# Fitting an antibody to a charged helix of molybdopterin synthase

A helix crowded with charged side chains is an awkward surface to bind, because polar groups that lose their water need new partners. This site on the molybdopterin synthase catalytic subunit from Desulfovibrionaceae posed that problem, with acidic, basic and nonpolar residues lying side by side.

Target: MDISKTIAELKTLPGFLEKVGMVLVHNGVARATSRKGAPVATLEVKVDQDMVEKFRQEGEAMPGMFRVLVEARAGTFAPGDDLLFIVAAGDIREHVLASLTHTLTRIKAEAITKTEIAP

Starting antibody Fv: VH: EVQLVQSGAEVKKPGESLKISCKGSGYDFAKFWIGWVRQMPGKGLEWMGIILALNSNIRYSPSFQGQVTISADKSITTAYLQWSSLKASDTAMYYCARESRLSSGTLEYWGQGTLVTVSS VL: DIVMTQTPLSSPVTLGQPASISCRSSQSLLNLNGNNYLSWLQQRPGQPPRLLIYKASNRASGVPDRFSGSGAGTDFTLKISRVEAEDVGVYYCMQGGHFPLTFGGGTKVEIK

Backbone model:
């Protein structure tokens, strides 16, 4: 996902100027270290794309939301590679933060499986 | 096995209140949308709205916003559709349906329907 | 709101012959993930709707292979290769990609 291009495209949609006061972006990135500090050479990611779409729609249905866009990548990644993009556009900060939090939390808990591979 | 069992048929007069139910079983009730669909006599299907019981989030169709109340009770795995004041034009079959695990926005499991008749 | 337009309104068919139902959306149903969120429902007389096809072309569990879905973007088709007596009913397309969720007007399939 090209985030700048995606935001520019959102601004062209009917209703954006009237309904959107905030666009918030999550850009999930592969780390070179595990949560316990161990080195990571590669990351294998499996994604249930049907569950991702389910959770995208849940976030978009929340109060004040205009659009929620998600790209969840599956495959083999190196540290520094992008893994997950969420673009949440809505009316006010409180609504957009709540929507991003819900969407991200459900996707990471229920739609994504990661396997870290050591050097 | 996923099942949705709706409350029985209702015969009402204009101005009366009504609450109909849809009990889900065989799945994690709170984690899937339940939607309500109206079918007026001899007519097509109309999406009324959905509820996610996990966070009590409700999304209504613009045509039904303010006309009905959608709710759920997680403890008894039941969704509800409610009118505060029925009109003759509310005479219809009402279905509940659960979203598909396989395809978001897709209604895979359907209740048997609740016929609501409103006549003076 | 996305308008779903079905044609024909009525489809009388001879037993064993094919039927084809068209559904057109006012906006593309193609998602960023490559899926088209278009489903087909069957409603037999006196029964609740039943899911036939999801994501444009996938048959739901228990649906006979004489039913097939095709199309992408704004134009979708449901085909019944050999109509049987049990296929009598009303068929609806439904878009699931954008709120509010919307149905087509329905196509009545009947035996002539």

All structures and changes in binding described here came from computation, with nothing measured at the bench. Residues are numbered sequentially along each chain; antibody residues carry VH or VL, and the rest are the target's. Each variant was compared with its parent, the best design up to that point.

## CDR-H1 and CDR-L1 against the helix

The swap VH F32N replaced a phenylalanine that rested against Lys54. Predicted affinity decreased sharply, and the parent was kept. No reliable binding pose emerged. The ring may have supported both the lysine's aliphatic stem and its own loop, which a small amide would do poorly.

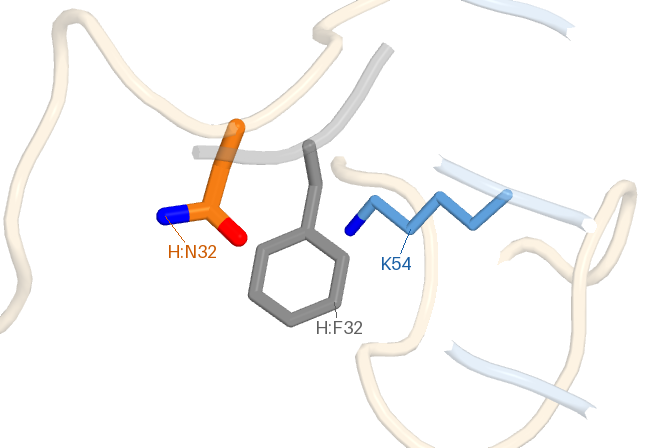
VH F32N is shown beside Lys54, with the old side chain gray, the new one orange and the target blue. The close-ups each come from a single predicted structure, whose polar contacts are dashed; the description keeps to bonds found in a majority of the models.

VL Y37D exchanged a tyrosine lying against Glu53 for aspartate. This was predicted to be strongly deleterious. The complex could not be modelled with confidence, plausibly because a broad ring had given way to a negative charge facing an acidic patch.

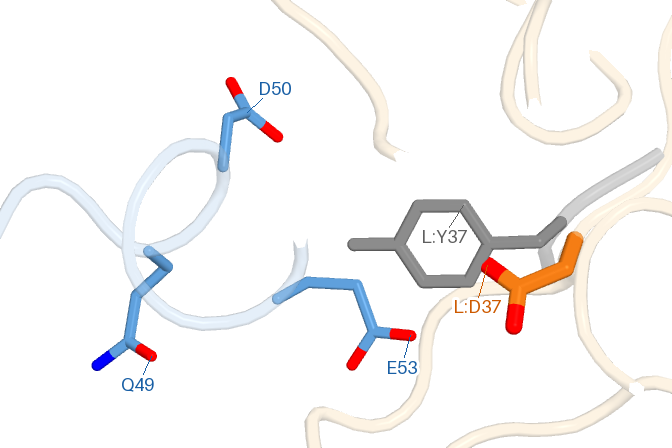
VL Y37D is overlaid on the parent's pose, near Gln49, Asp50 and Glu53.

VL Y37F removed only the hydroxyl from that tyrosine beside Glu53. It too was expected to reduce affinity greatly, and it gave no dependable pose. Together, the two swaps suggested that the whole phenol mattered, although the parent's contacts revealed no specific role for the hydroxyl.

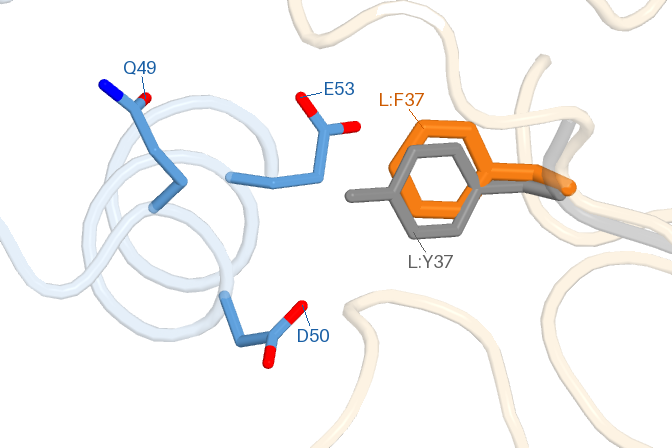
VL Y37F is overlaid on the parent's pose, near Gln49, Asp50 and Glu53.

## CDR-H3, CDR-H2 and their neighbours

VH L102R put arginine in place of a leucine that only grazed Asp50. Predicted affinity increased, and this variant became the parent. The arginine also made only glancing contact with Asp50, so direct contacts did not explain the gain.

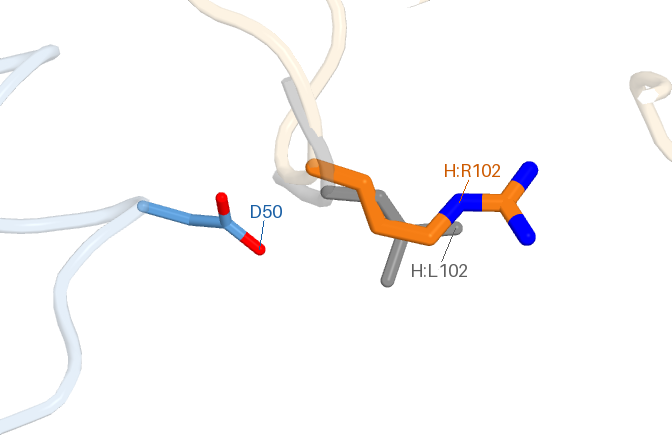
VH L102R is shown with Asp50.

The next variant paired VH N57I with VL Y37F. VH Asn57 had hydrogen-bonded to the Ala61 backbone and touched Met62, while VL Tyr37 lay against Glu53. The pair was predicted to be deleterious and was dropped. VH Ile57 still met Met62, but VL Phe37 had no steady contact, and hydrogen bonds from VL Asn31 to Glu53 and VL Gly96 to Gln57 disappeared. Given its earlier result, VL Y37F was the likelier cause.

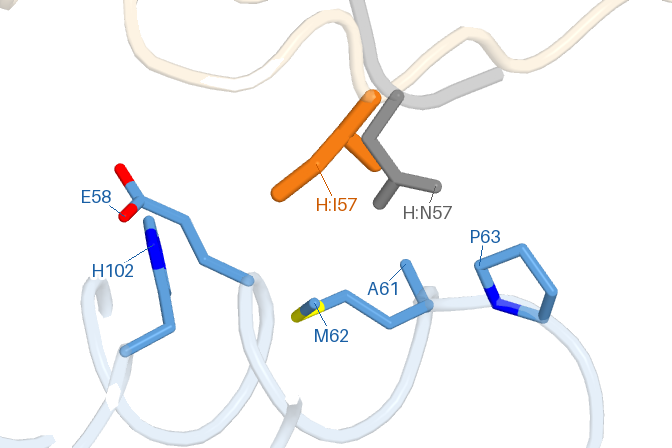
VH N57I is shown among Glu58, Ala61, Met62, Pro63 and His102.

VH L54E introduced an acid where leucine had leaned on Arg106. The swap was expected to enhance affinity greatly and was carried forward. VH Glu54 formed a salt bridge with Arg106. That pairing apparently outweighed both its closeness to the like-charged Glu58 and the loss of a bridge between VH Glu99 and Lys54.

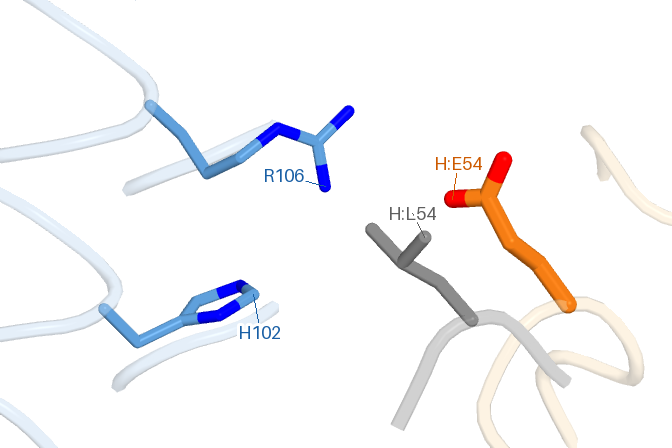
VH L54E is shown with His102 and Arg106.

VH R102Q and VL G97D came together, changing an arginine at the fringe of Asp50 and a glycine whose backbone hydrogen-bonded to Arg56. The combination was predicted to be neutral, so the parent stayed. Both contacts persisted, as is reasonable for a marginal touch and a main-chain bond, though opposing effects could have cancelled.

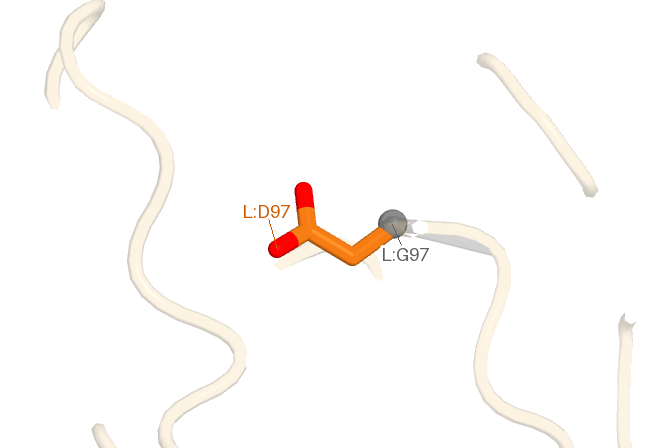
VL G97D is shown with no target residue near enough to draw.

## The rim at CDR-L1 and CDR-H1

VL Q27Y replaced a glutamine hydrogen-bonded to Arg67. Predicted affinity hardly moved, and the swap was not retained. The tyrosine settled against Leu13 instead, perhaps trading a polar contact for a nonpolar one of similar worth.

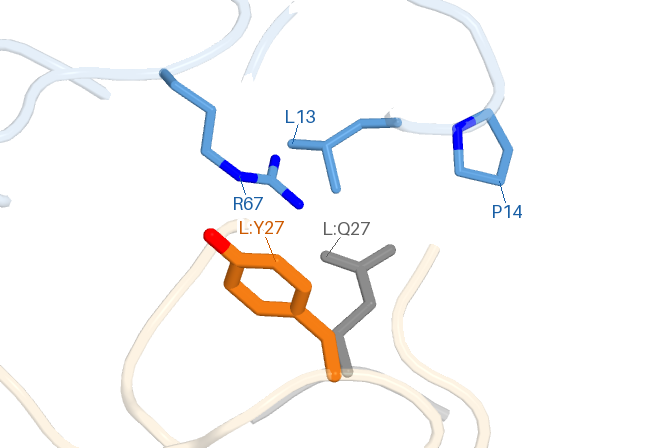
VL Q27Y is shown with Leu13, Pro14 and Arg67.

VH K31L altered a lysine that, in this parent, merely brushed Lys54. A large decrease in predicted affinity followed, and no trustworthy pose was found. So faint a contact could not account for the loss.

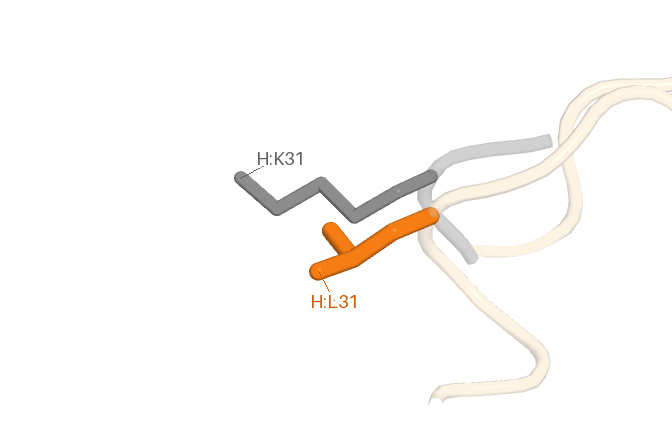
VH K31L is overlaid on the parent's pose, with no target residue near enough to draw.

VL L32R and VL H98K added basic side chains together. VL Leu32 had packed against Val70 and Glu71, while VL His98 hydrogen-bonded to Glu60 and lay against both it and Arg67. The variant was predicted to be strongly deleterious. The pose shifted, leaving VL Arg32 just reaching Leu69 and VL Lys98 just reaching Gln57. Lost packing probably contributed, but neither swap could be singled out.

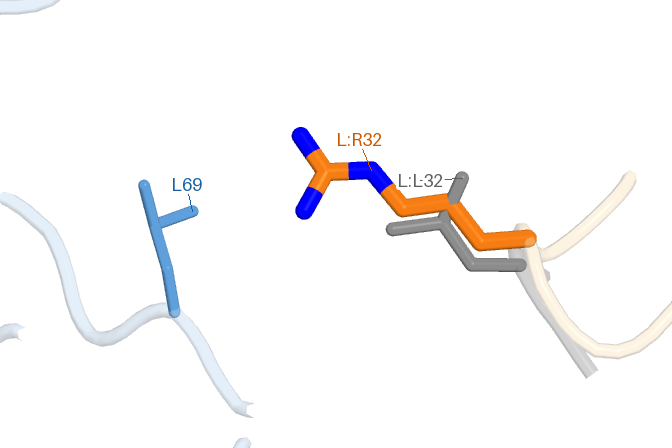
VL L32R is shown near Leu69, with the parent overlaid on the new pose.

## Around Glu60 and Ala61

VH R59G removed an arginine that covered Ala61 and hydrogen-bonded to the backbones of Glu60 and Met65. Predicted affinity fell steeply, and the antibody could not be placed reliably. Backbone carbonyls near a helix end often lack partners, so the arginine's donors probably suited this spot; glycine has no side chain to reach them.

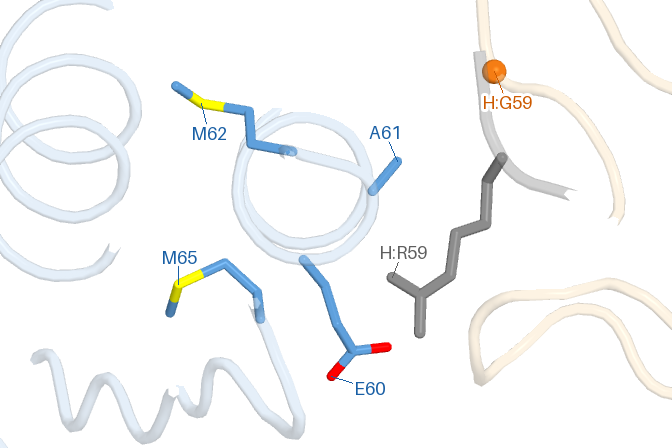
VH R59G is shown with Glu60, Ala61, Met62 and Met65.

VH W33Q replaced a tryptophan that spanned Gln57, Glu58 and Ala61 and hydrogen-bonded to Gln57. This was expected to reduce affinity. The glutamine only skimmed Glu58 and Ala61, suggesting that a flexible amide could not substitute for the indole's broad face.

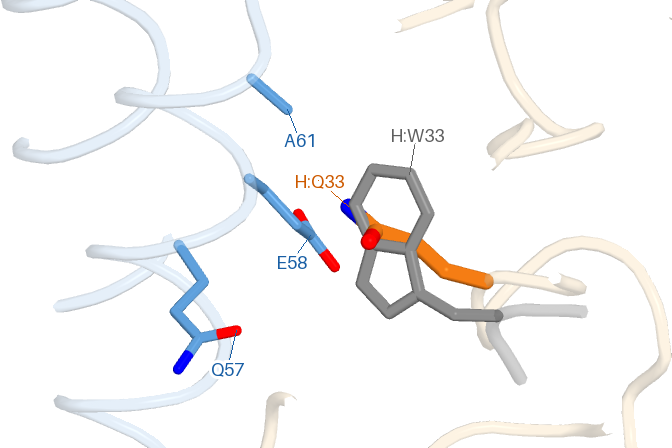
VH W33Q is shown with Gln57, Glu58 and Ala61.

VL H98Q and VL F99I changed adjacent CDR-L3 residues. The histidine had engaged Glu60 and Arg67, while the phenylalanine covered Gln57, Glu60 and Ala61 and bonded to Glu60 through its backbone. Predicted affinity decreased greatly, with no convincing pose. Losing both rings may have undone the loop's fit, though their separate shares were unknown.

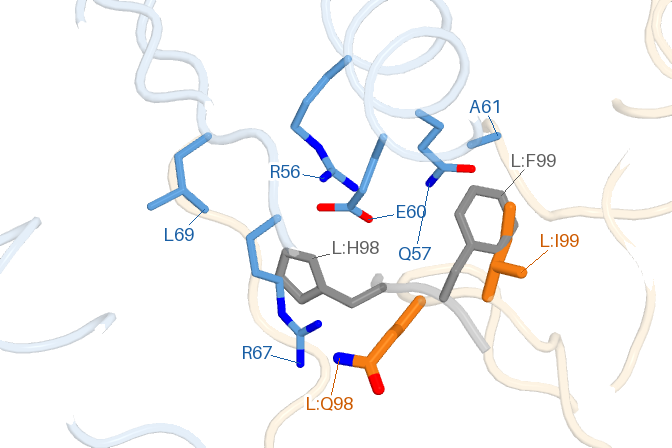
VL H98Q and VL F99I are shown with Arg56, Gln57, Glu60, Ala61, Arg67 and Leu69.

Another variant combined VH N57I with VL G97I. In this parent, VH Asn57 touched Ala61 and hydrogen-bonded to the Glu58 backbone, while the VL Gly97 backbone bonded to Arg56. The pair was predicted to be beneficial, and both swaps entered the parent. VH Ile57 lay across Glu58, Ala61 and Met62, and VL Ile97 kept the bond to Arg56. Elsewhere, the VH Lys31 and VL Gly96 backbones gained hydrogen bonds, while VH Trp33 and VH Glu99 lost theirs to Gln57. Wider nonpolar packing may have helped, but neither swap was tested alone.

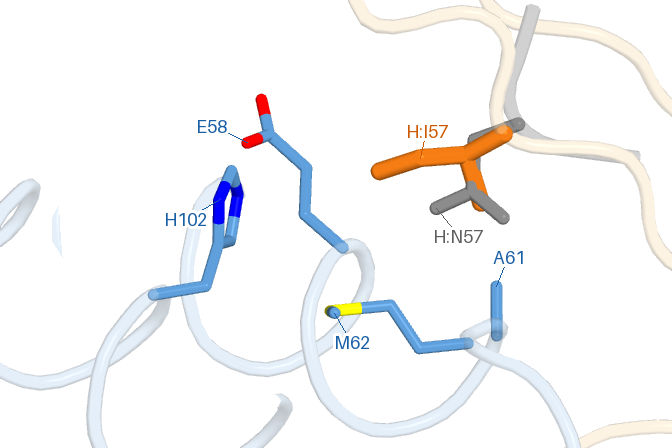
VH N57I is shown with Glu58, Ala61, Met62 and His102.

VH I58T changed an isoleucine in marginal contact with Ala61. It was predicted to be neutral and was left out. Threonine scarcely reached Ala61 either, consistent with a position contributing little directly.

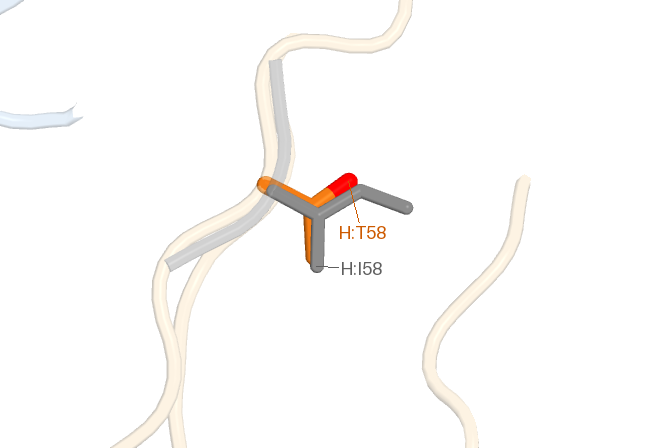
VH I58T is shown with no target residue near enough to draw.

VL H98E placed an acid where histidine had contacted Glu60 and Arg67. The swap was expected to reduce affinity greatly, and the parent stood. VL Glu98 formed a salt bridge with Arg67 but no longer engaged Glu60. VL Gln27 also lost its bond to Arg67, and VH Arg59 lost its contacts with Ala61 and Met65. The new bridge apparently could not repay the disruption around it.

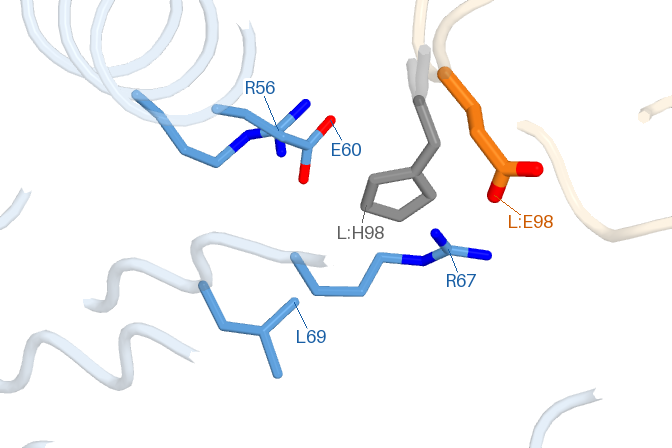
VL H98E is shown with Arg56, Glu60, Arg67 and Leu69.

## The whole interface

The best design carried VH L54E, VH N57I, VH L102R and VL G97I. Its interface was modelled with confidence, and its predicted affinity was far above that of the start.

Final design: VH: EVQLVQSGAEVKKPGESLKISCKGSGYDFAKFWIGWVRQMPGKGLEWMGIILAENSIIRYSPSFQGQVTISADKSITTAYLQWSSLKASDTAMYYCARESRRSSGTLEYWGQGTLVTVSS VL: DIVMTQTPLSSPVTLGQPASISCRSSQSLLNLNGNNYLSWLQQRPGQPPRLLIYKASNRASGVPDRFSGSGAGTDFTLKISRVEAEDVGVYYCMQGIHFPLTFGGGTKVEIK

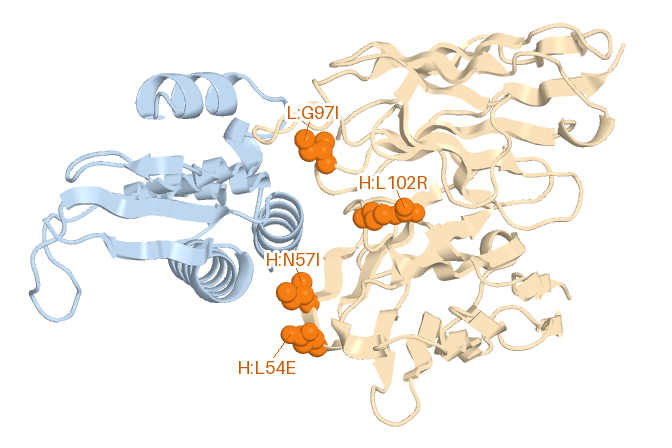
The final complex is shown with the target pale blue, the antibody pale orange and the side chains that differ from the start as orange spheres.

The predictions favored rings along the target helix: VL Tyr37, hydroxyl included, against Glu53; VH Trp33 over Glu58 and Ala61; VL His98 at Glu60 and Arg67; and probably VL Phe99 beside it. They also favored well-placed charges, with VH Glu54 facing Arg106 and VH Arg59 donating hydrogen bonds to the backbone near the helix end.

Arginine was preferred to leucine at VH position 102, though its charge was not shown to be necessary, and VH Ile57 and VL Ile97 were supported only as a pair. The predictions argued against replacing VH Lys31 or VH Phe32 despite their sparse contacts, against shrinking the central side chains, and against gaining a salt bridge at the expense of an existing network of contacts.